User: Which surface does this minibinder cover on the Terriglobia UPF0102 protein ENQ74_14590?

Target: MGRDAEDAAHRFLQSKGMRIVARNYRTRTGAAEVDLVAMDGSTLVFVEVKSRATSEFGAPDRAIDDAKRRKVLYGAIDFLHRCPQRPAGGIRFDVVSIVAGERPEIVHFRNAFRAEEQALGGRNGNAR

Starting binder: MKIPDAEELEGMSGRQLIELMMKALEEGNKEEFEAAFKAYEKKEDNPWLIQALRIAMQVMEEEENQ

Modelled complex:
């Protein structure tokens, strides 16, 4: 099964009722900053897709390195600044982790950026 | 790079402040970002963008503490 990780994430999020509104969103500078932009009901969601080619899946890595988080935030700010839409449910940042292979394993981490959770008291964290 | 002073920031448009903040984010320059955000917050009522900007500041803050 030769699926692109972004294709797999796209289909997975759709199966959960989310609607993909942009893919590989690039800023005016041309950098690819956000892998997927989706609507989850009335919430606008910026999604980072992680893929692994190894059996390191024993502990799916929900963490994103600091530089990558800044890039995703840069893309989200650009999107929000340039697009007139104002989602009623606000915004969210998710991670979809995929272990590639014969049977890809997909884990969806909702609200995966720690900064917002810490500002809200952080008790339940993101959806694991 | 020169950080505009508070009076210059107050004179900048919301668009100019966003561009300044996006550059500061790319460079990891938390001080420049925070100064521009303070000016932006005073003149703009865009809660979704403000939410994203606050998350960006907190991410840069966490990077500094790690």
């Amino acid at each position: 099964m030769g699926r692109d990780a972004e294709d797999a994430a796209h289909r997975f999020l759709q199966s959960k009722g989310m609607r993909i509104v942009a893919r590989n969103y690039r800023t005016r500078t041309g950098a690819a900053e956000v892998d997927l932009v989706a609507m989850d009901g009335s919430t606008l969601v910026f999604v980072e897709v992680k893929s692994r080619a190894t059996s390191e899946f024993g502990a799916p890595d929900r963490a994103i390195d600091d530089a990558k988080r800044r890039k995703v935030l840069y893309g989200a700010i650009d999107f929000l600044h340039r697009c007139p839409q104002r989602p009623a449910g606000g915004i969210r940042f998710d991670v979809v982790s995929i272990v590639a292979g014969e049977r890809p394993e997909i884990v969806h981490f909702r609200n995966a950026f720690r900064a917002e959770e810490q500002a809200l008291g952080g008790r339940n964290g993101n959806a694991r | 790079m020169k950080i505009p002073d508070a009076e210059e920031l107050e004179g900048m448009s919301g668009r100019q402040l966003i561009e300044l903040m996006m550059k500061a984010l790319e460079e990891g320059n938390k001080e420049e970002f925070e100064a521009a955000f303070k000016a932006y917050e005073k003149k703009e009522d865009n809660p979704w963008l403000i939410q994203a900007l606050r998350i960006a500041m907190q991410v840069m803050e966490e990077e500094e503490n790690q």

Expert: Its second and fourth helices cover a target helix running from charged Asp66, Arg69 and Arg70 through Leu73, Tyr74 and Ile77 to His81, plus a neighboring loop and strand. All structures and binding effects discussed here are computed, not measured.

User: The first trial changes binder Val59 to Ala and Gln66 to Arg. Val59 touches target Arg69 and Leu73; Gln66 grazes target Asp66. What does this do to the predicted interaction?

Expert: It tightens it. Ala59 makes a backbone hydrogen bond to target Arg69, and Arg66, though near that positive residue, forms a salt bridge with target Asp66. Either mutation could be responsible. Both enter the parent sequence, the best design so far, on which each trial builds.

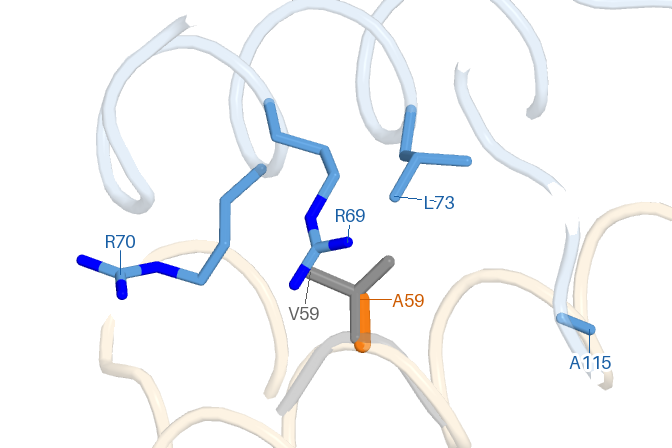
Val59 to Ala, with the old side chain gray, the new orange, and target Arg69, Arg70 and Leu73 blue. Only one of the repeated predictions is pictured each time, with dashes for its possible hydrogen bonds; some don't hold up in repeat predictions, and the text doesn't count them.

User: Binder Leu25 rests against target Arg70, Leu73 and Tyr74, and binder Glu63 pairs with that arginine. Could Leu25 to Tyr with Glu63 to Lys boost predicted binding?

Expert: No, it likely reduces binding greatly. Tyr25 loses target Tyr74, Lys63 puts positive charge beside target Arg70, and binder Arg66 loses its salt bridge. Repulsion plausibly compounds a poorer fit.

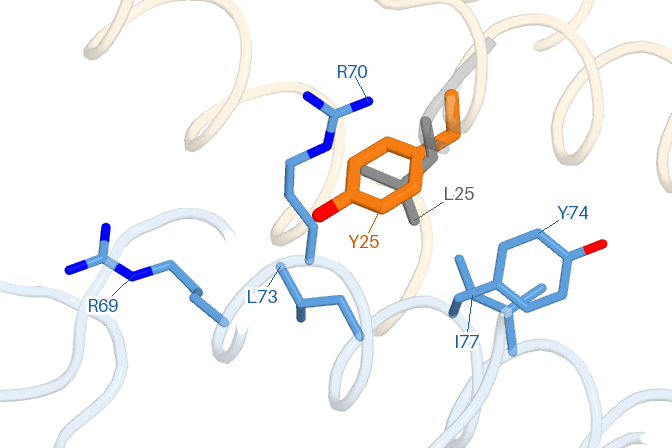
Leu25 to Tyr beside target Arg70, Leu73 and Tyr74.

User: How would changing that same Leu25 to Pro, with Glu62 to Thr, alter the modelled interaction? Binder Glu62 pairs with target Arg69.

Expert: It would be expected to weaken it sharply. Pro25 keeps only target Tyr74, and Thr62 has no lasting contact. Beyond the lost packing and salt bridge, proline may distort the binder's helix.

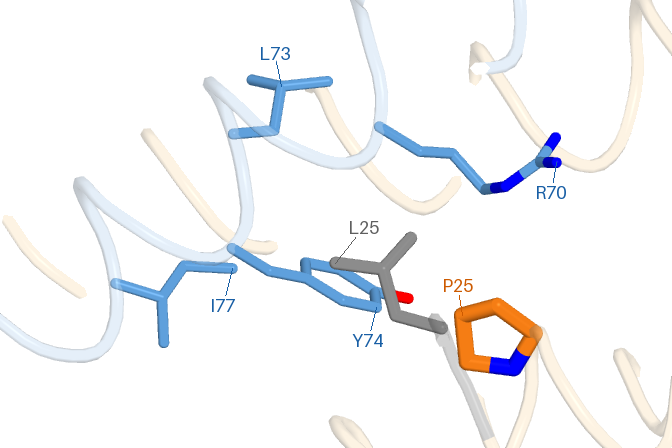
Leu25 to Pro facing target Arg70, Leu73 and Tyr74.

User: Binder Leu49 touches target Ile77 and His81. Is predicted binding diminished by Leu49 to Val plus Glu63 to Thr, which replaces target Arg70's partner?

Expert: Yes, greatly diminished in the prediction. Val49 trades target His81 for Leu80, Thr63 disengages, and binder Arg66 loses its salt bridge. The missing charge pairs may account for much of this.

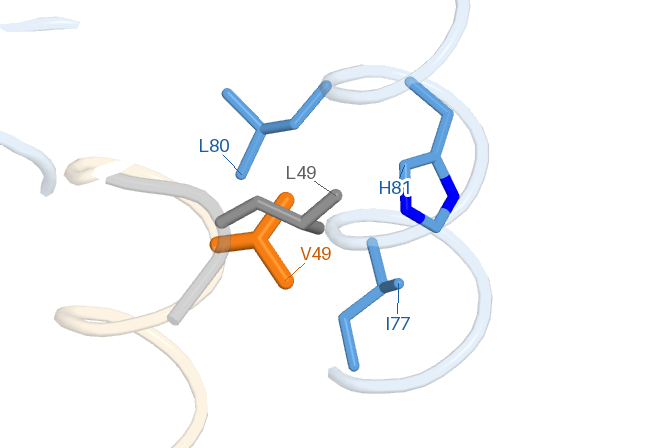
Leu49 to Val near target Ile77, Leu80 and His81.

User: Binder Leu25 and Glu63 both meet target Arg70. Does Leu25 to Phe with Glu63 to Ser give better computed affinity than the parent sequence has?

Expert: No, computed affinity is poorer. Phe25 keeps leucine's contacts, but Ser63 only brushes target Arg70. That suggests the lost salt bridge matters, although the bulkier ring may also contribute.

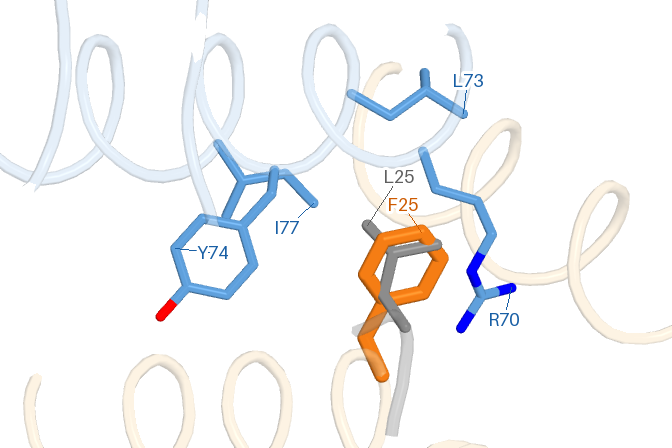
Leu25 to Phe against target Arg70, Leu73 and Tyr74.

User: Say what Leu25 to Ala with Ile55 to Lys does to the predicted interaction. Both original residues touch target Leu73, and Ile55 also reaches target Phe93.

Expert: It loosens the modelled interaction considerably. Ala25 retains only target Tyr74, and Lys55 only target Leu73. Shrinking one hydrophobic side chain and charging another probably leaves this nonpolar patch poorly covered.

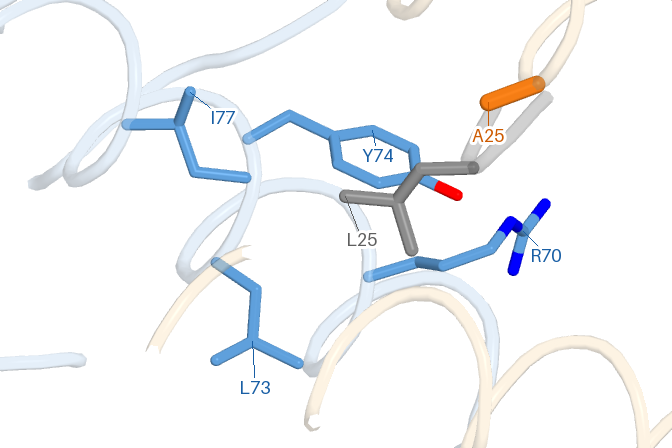
Leu25 to Ala with target Arg70, Leu73 and Tyr74.

User: Binder Trp48 lies against target Arg86, Pro87, Gly90 and Ile91, hydrogen bonding to the proline's backbone. Could Trp48 to Met, with Ile55 to Trp beside target Leu73 and Phe93, boost predicted binding?

Expert: No, it likely reduces binding. Met48 keeps the packing without the hydrogen bond, Trp55 trades target Leu73 for Ile91, and binder Gln51 loses its bond to that isoleucine's backbone. The lost hydrogen bonds may explain the decline.

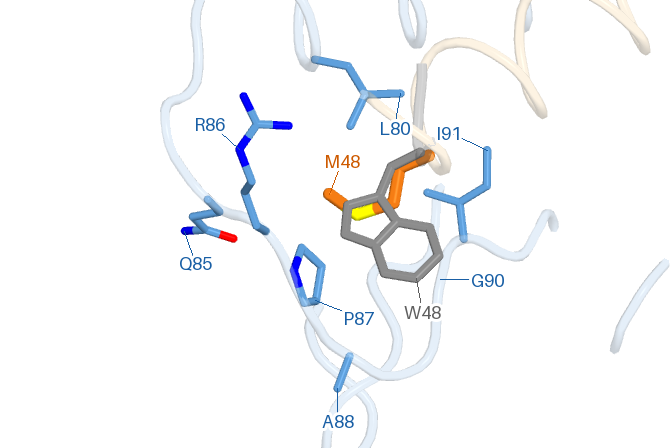
Trp48 to Met beside target Arg86, Pro87 and Ile91.

User: Binder Leu53 touches target Ile77, while binder Glu62 pairs with target Arg69. How would Leu53 to Met and Glu62 to Arg change the modelled interaction?

Expert: They are predicted to weaken it. Met53 scarcely reaches target Ile77, and Arg62 pairs with target Glu116 but sits near positive Arg69. The new salt bridge apparently cannot offset the combined costs.

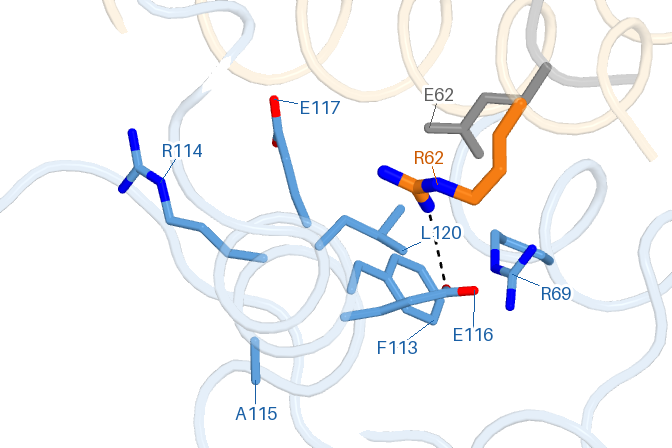
Glu62 to Arg near target Arg69 and Glu116.

User: Binder Asn46 and Trp48 hydrogen bond to target Arg86 and Pro87, respectively. Is predicted binding diminished with Asn46 to Tyr and Trp48 to Phe?

Expert: No, it is predicted to stay about level, and neither is kept. Tyr46 bonds to target Leu80's backbone, and Phe48 touches target Pro87, Ala88 and Gly90. New contacts may balance the lost bonds.

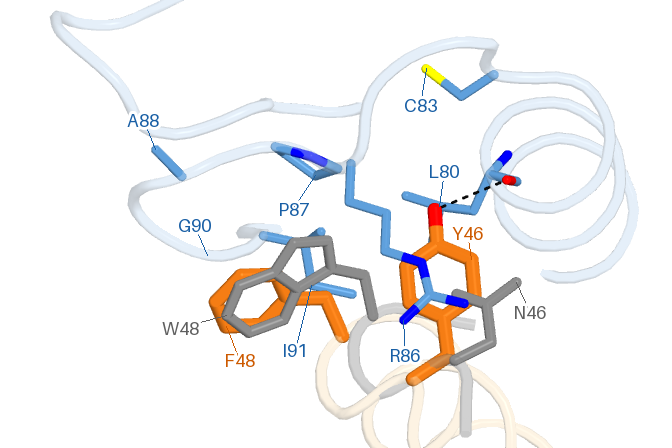
Asn46 to Tyr and Trp48 to Phe around target Leu80, Arg86 and Pro87.

User: Binder Leu49 meets target Ile77 and His81; binder Gln58 has no regular partner. Does Leu49 to Met with Gln58 to Leu improve computed affinity?

Expert: No, computed affinity is about equal, so the parent sequence stands. Met49 adds target Leu80 and Leu58 skims target Arg114. Methionine seems an adequate hydrophobic substitute.

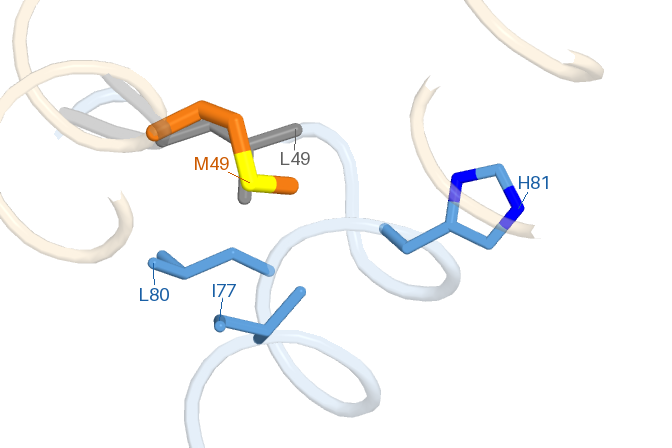
Leu49 to Met beside target Ile77, Leu80 and His81.

User: Binder Met22 lies on target Tyr74, Ile77 and Asp78, and binder Glu26 touches that tyrosine. Say what Met22 to Lys with Glu26 to Ala does to the predicted interaction.

Expert: It tightens the modelled interaction, and both join the parent sequence. Lys22 keeps methionine's contacts and adds a salt bridge to target Asp78, while Ala26 still touches target Tyr74. Lysine's long stem and charged tip plausibly suit this mixed surface, though alanine may help too.

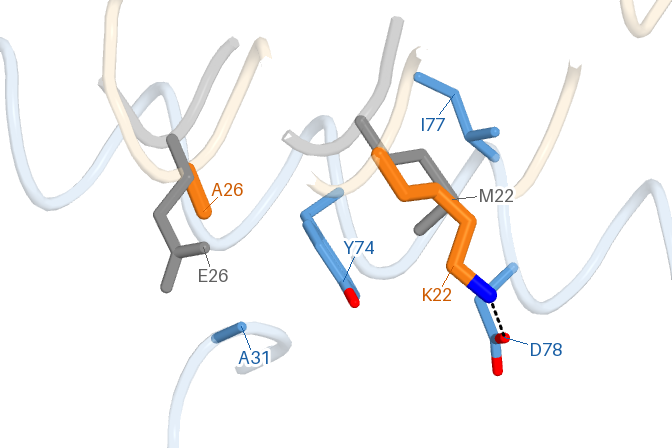
Met22 to Lys and Glu26 to Ala facing target Tyr74, Ile77 and Asp78.

User: Binder Trp48 still bonds to target Pro87, and binder Ile55 touches target Leu73 and Phe93. Could Trp48 to Asp with Ile55 to Val boost predicted binding?

Expert: Yes, it likely boosts binding, and both are carried forward. Asp48 forms a salt bridge with target Arg86 and hydrogen bonds to the backbone of target Gly89 and Gly90. Val55 keeps isoleucine's partners and adds target Phe113 and Arg114. The gain could come from polar pairing, broader packing or both.

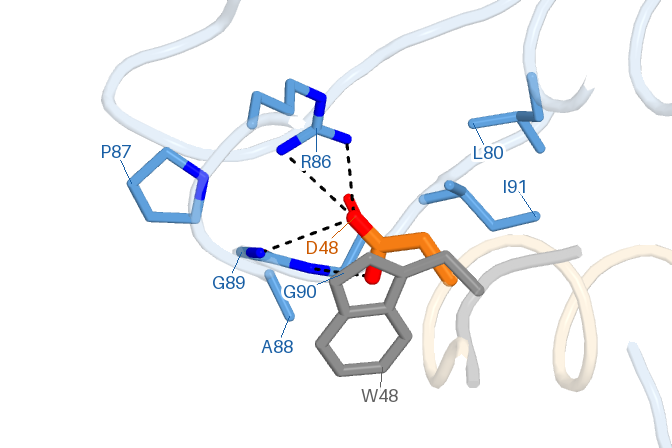
Trp48 to Asp beside target Arg86, Gly89 and Gly90.

User: Binder Met60 and Glu61 make no consistent target contact. How would Met60 to Leu and Glu61 to Arg change the modelled interaction?

Expert: They likely wouldn't change it, and neither is retained. Leu60 only grazes target Arg70 and Arg61 stays unengaged, so both are probably too peripheral to matter.

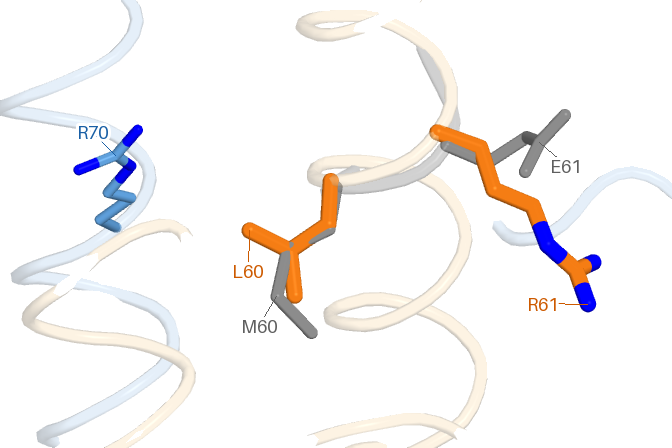
Met60 to Leu and Glu61 to Arg with target Arg70.

User: Binder Gly28 also lacks a stable target partner. Is predicted binding diminished in the trial combining Gly28 to Val with Glu61 to Arg?

Expert: No, predicted binding is essentially undiminished, and the parent sequence stays. Val28 reaches target Arg70 and Arg61 remains free, while binder Asp48 loses its bonds to the target backbone. These shifts may cancel.

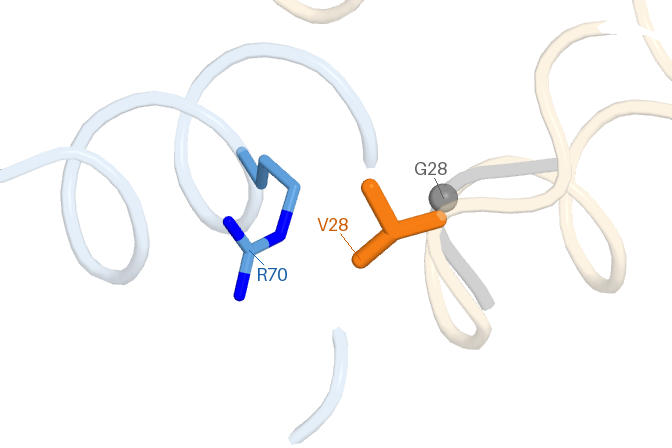
Gly28 to Val near target Arg70.

User: Binder Arg15 rests on target His81, and binder Asp48 engages target Arg86 and the nearby glycines. Does Arg15 to Ser with Asp48 to Glu give better computed affinity?

Expert: No, expected affinity is about equal, and neither is adopted. Ser15 hydrogen bonds to target His81, while Glu48 gives up aspartate's polar bonds and touches target Pro87. Serine may compensate, but the contacts don't fully explain the tie.

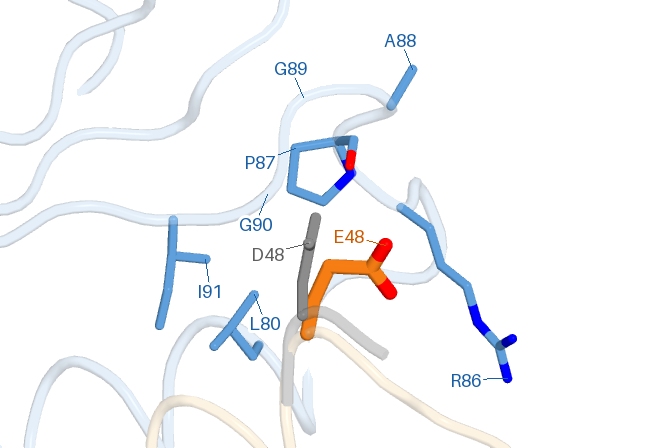
Asp48 to Glu beside target Arg86, Pro87 and Gly90.

User: Binder Leu25 touches target Arg70, Leu73 and Tyr74; binder Leu49 now meets target Ile77 and Leu80. Say what Leu25 to Lys with Leu49 to Met does to the predicted interaction.

Expert: It loosens it severely, and no reliable bound arrangement is predicted, so contacts cannot be assigned. Since Met49 is tolerated in an earlier trial, the likelier cause is lysine's charge in a largely hydrophobic spot beside target Arg70.

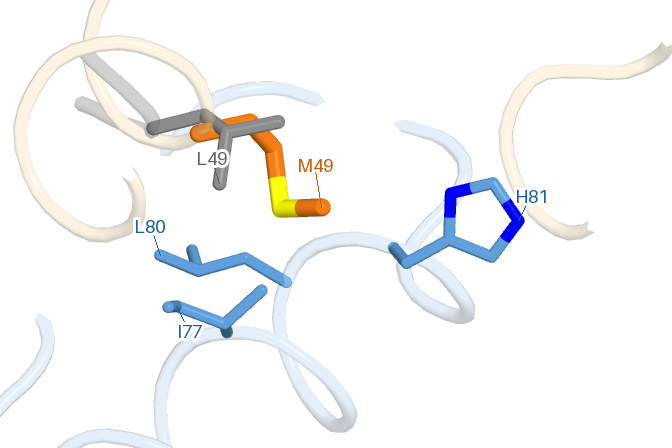
Leu49 to Met with target Ile77, Leu80 and His81.

User: Which design comes out best overall?

Expert: The one carrying Met22 to Lys, Glu26 to Ala, Trp48 to Asp, Ile55 to Val, Val59 to Ala and Gln66 to Arg. It is predicted to bind far better than the start, with a confidently modelled interface.

Final binder: MKIPDAEELEGMSGRQLIELMKKALAEGNKEEFEAAFKAYEKKEDNPDLIQALRVAMQAMEEEENR

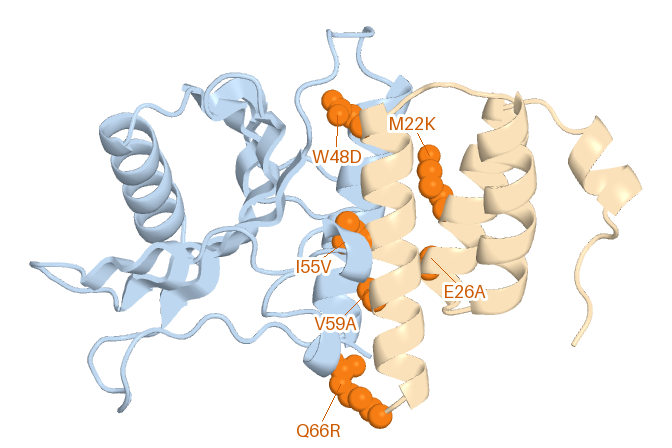
The final complex, with the target pale blue, the binder pale orange and the mutated side chains as orange spheres.

User: What does this target want from a binder?

Expert: The predictions favor a hydrophobic center ringed by complementary charges, although paired mutations leave individual contributions uncertain. In the center, binder Leu25, Leu49, Leu53 and Val55 cover target Leu73, Tyr74, Ile77 and Phe93. Around it, positive binder residues at 22 and 66 meet target Asp78 and Asp66, while acidic ones at 48, 62 and 63 meet target Arg86, Arg69 and Arg70. Alanine suffices at binder positions 26 and 59, and position 48 accepts some variety.

The predictions argue against replacing binder Leu25, removing or reversing the charges of binder Glu62 and Glu63, or putting lysine or tryptophan at binder position 55.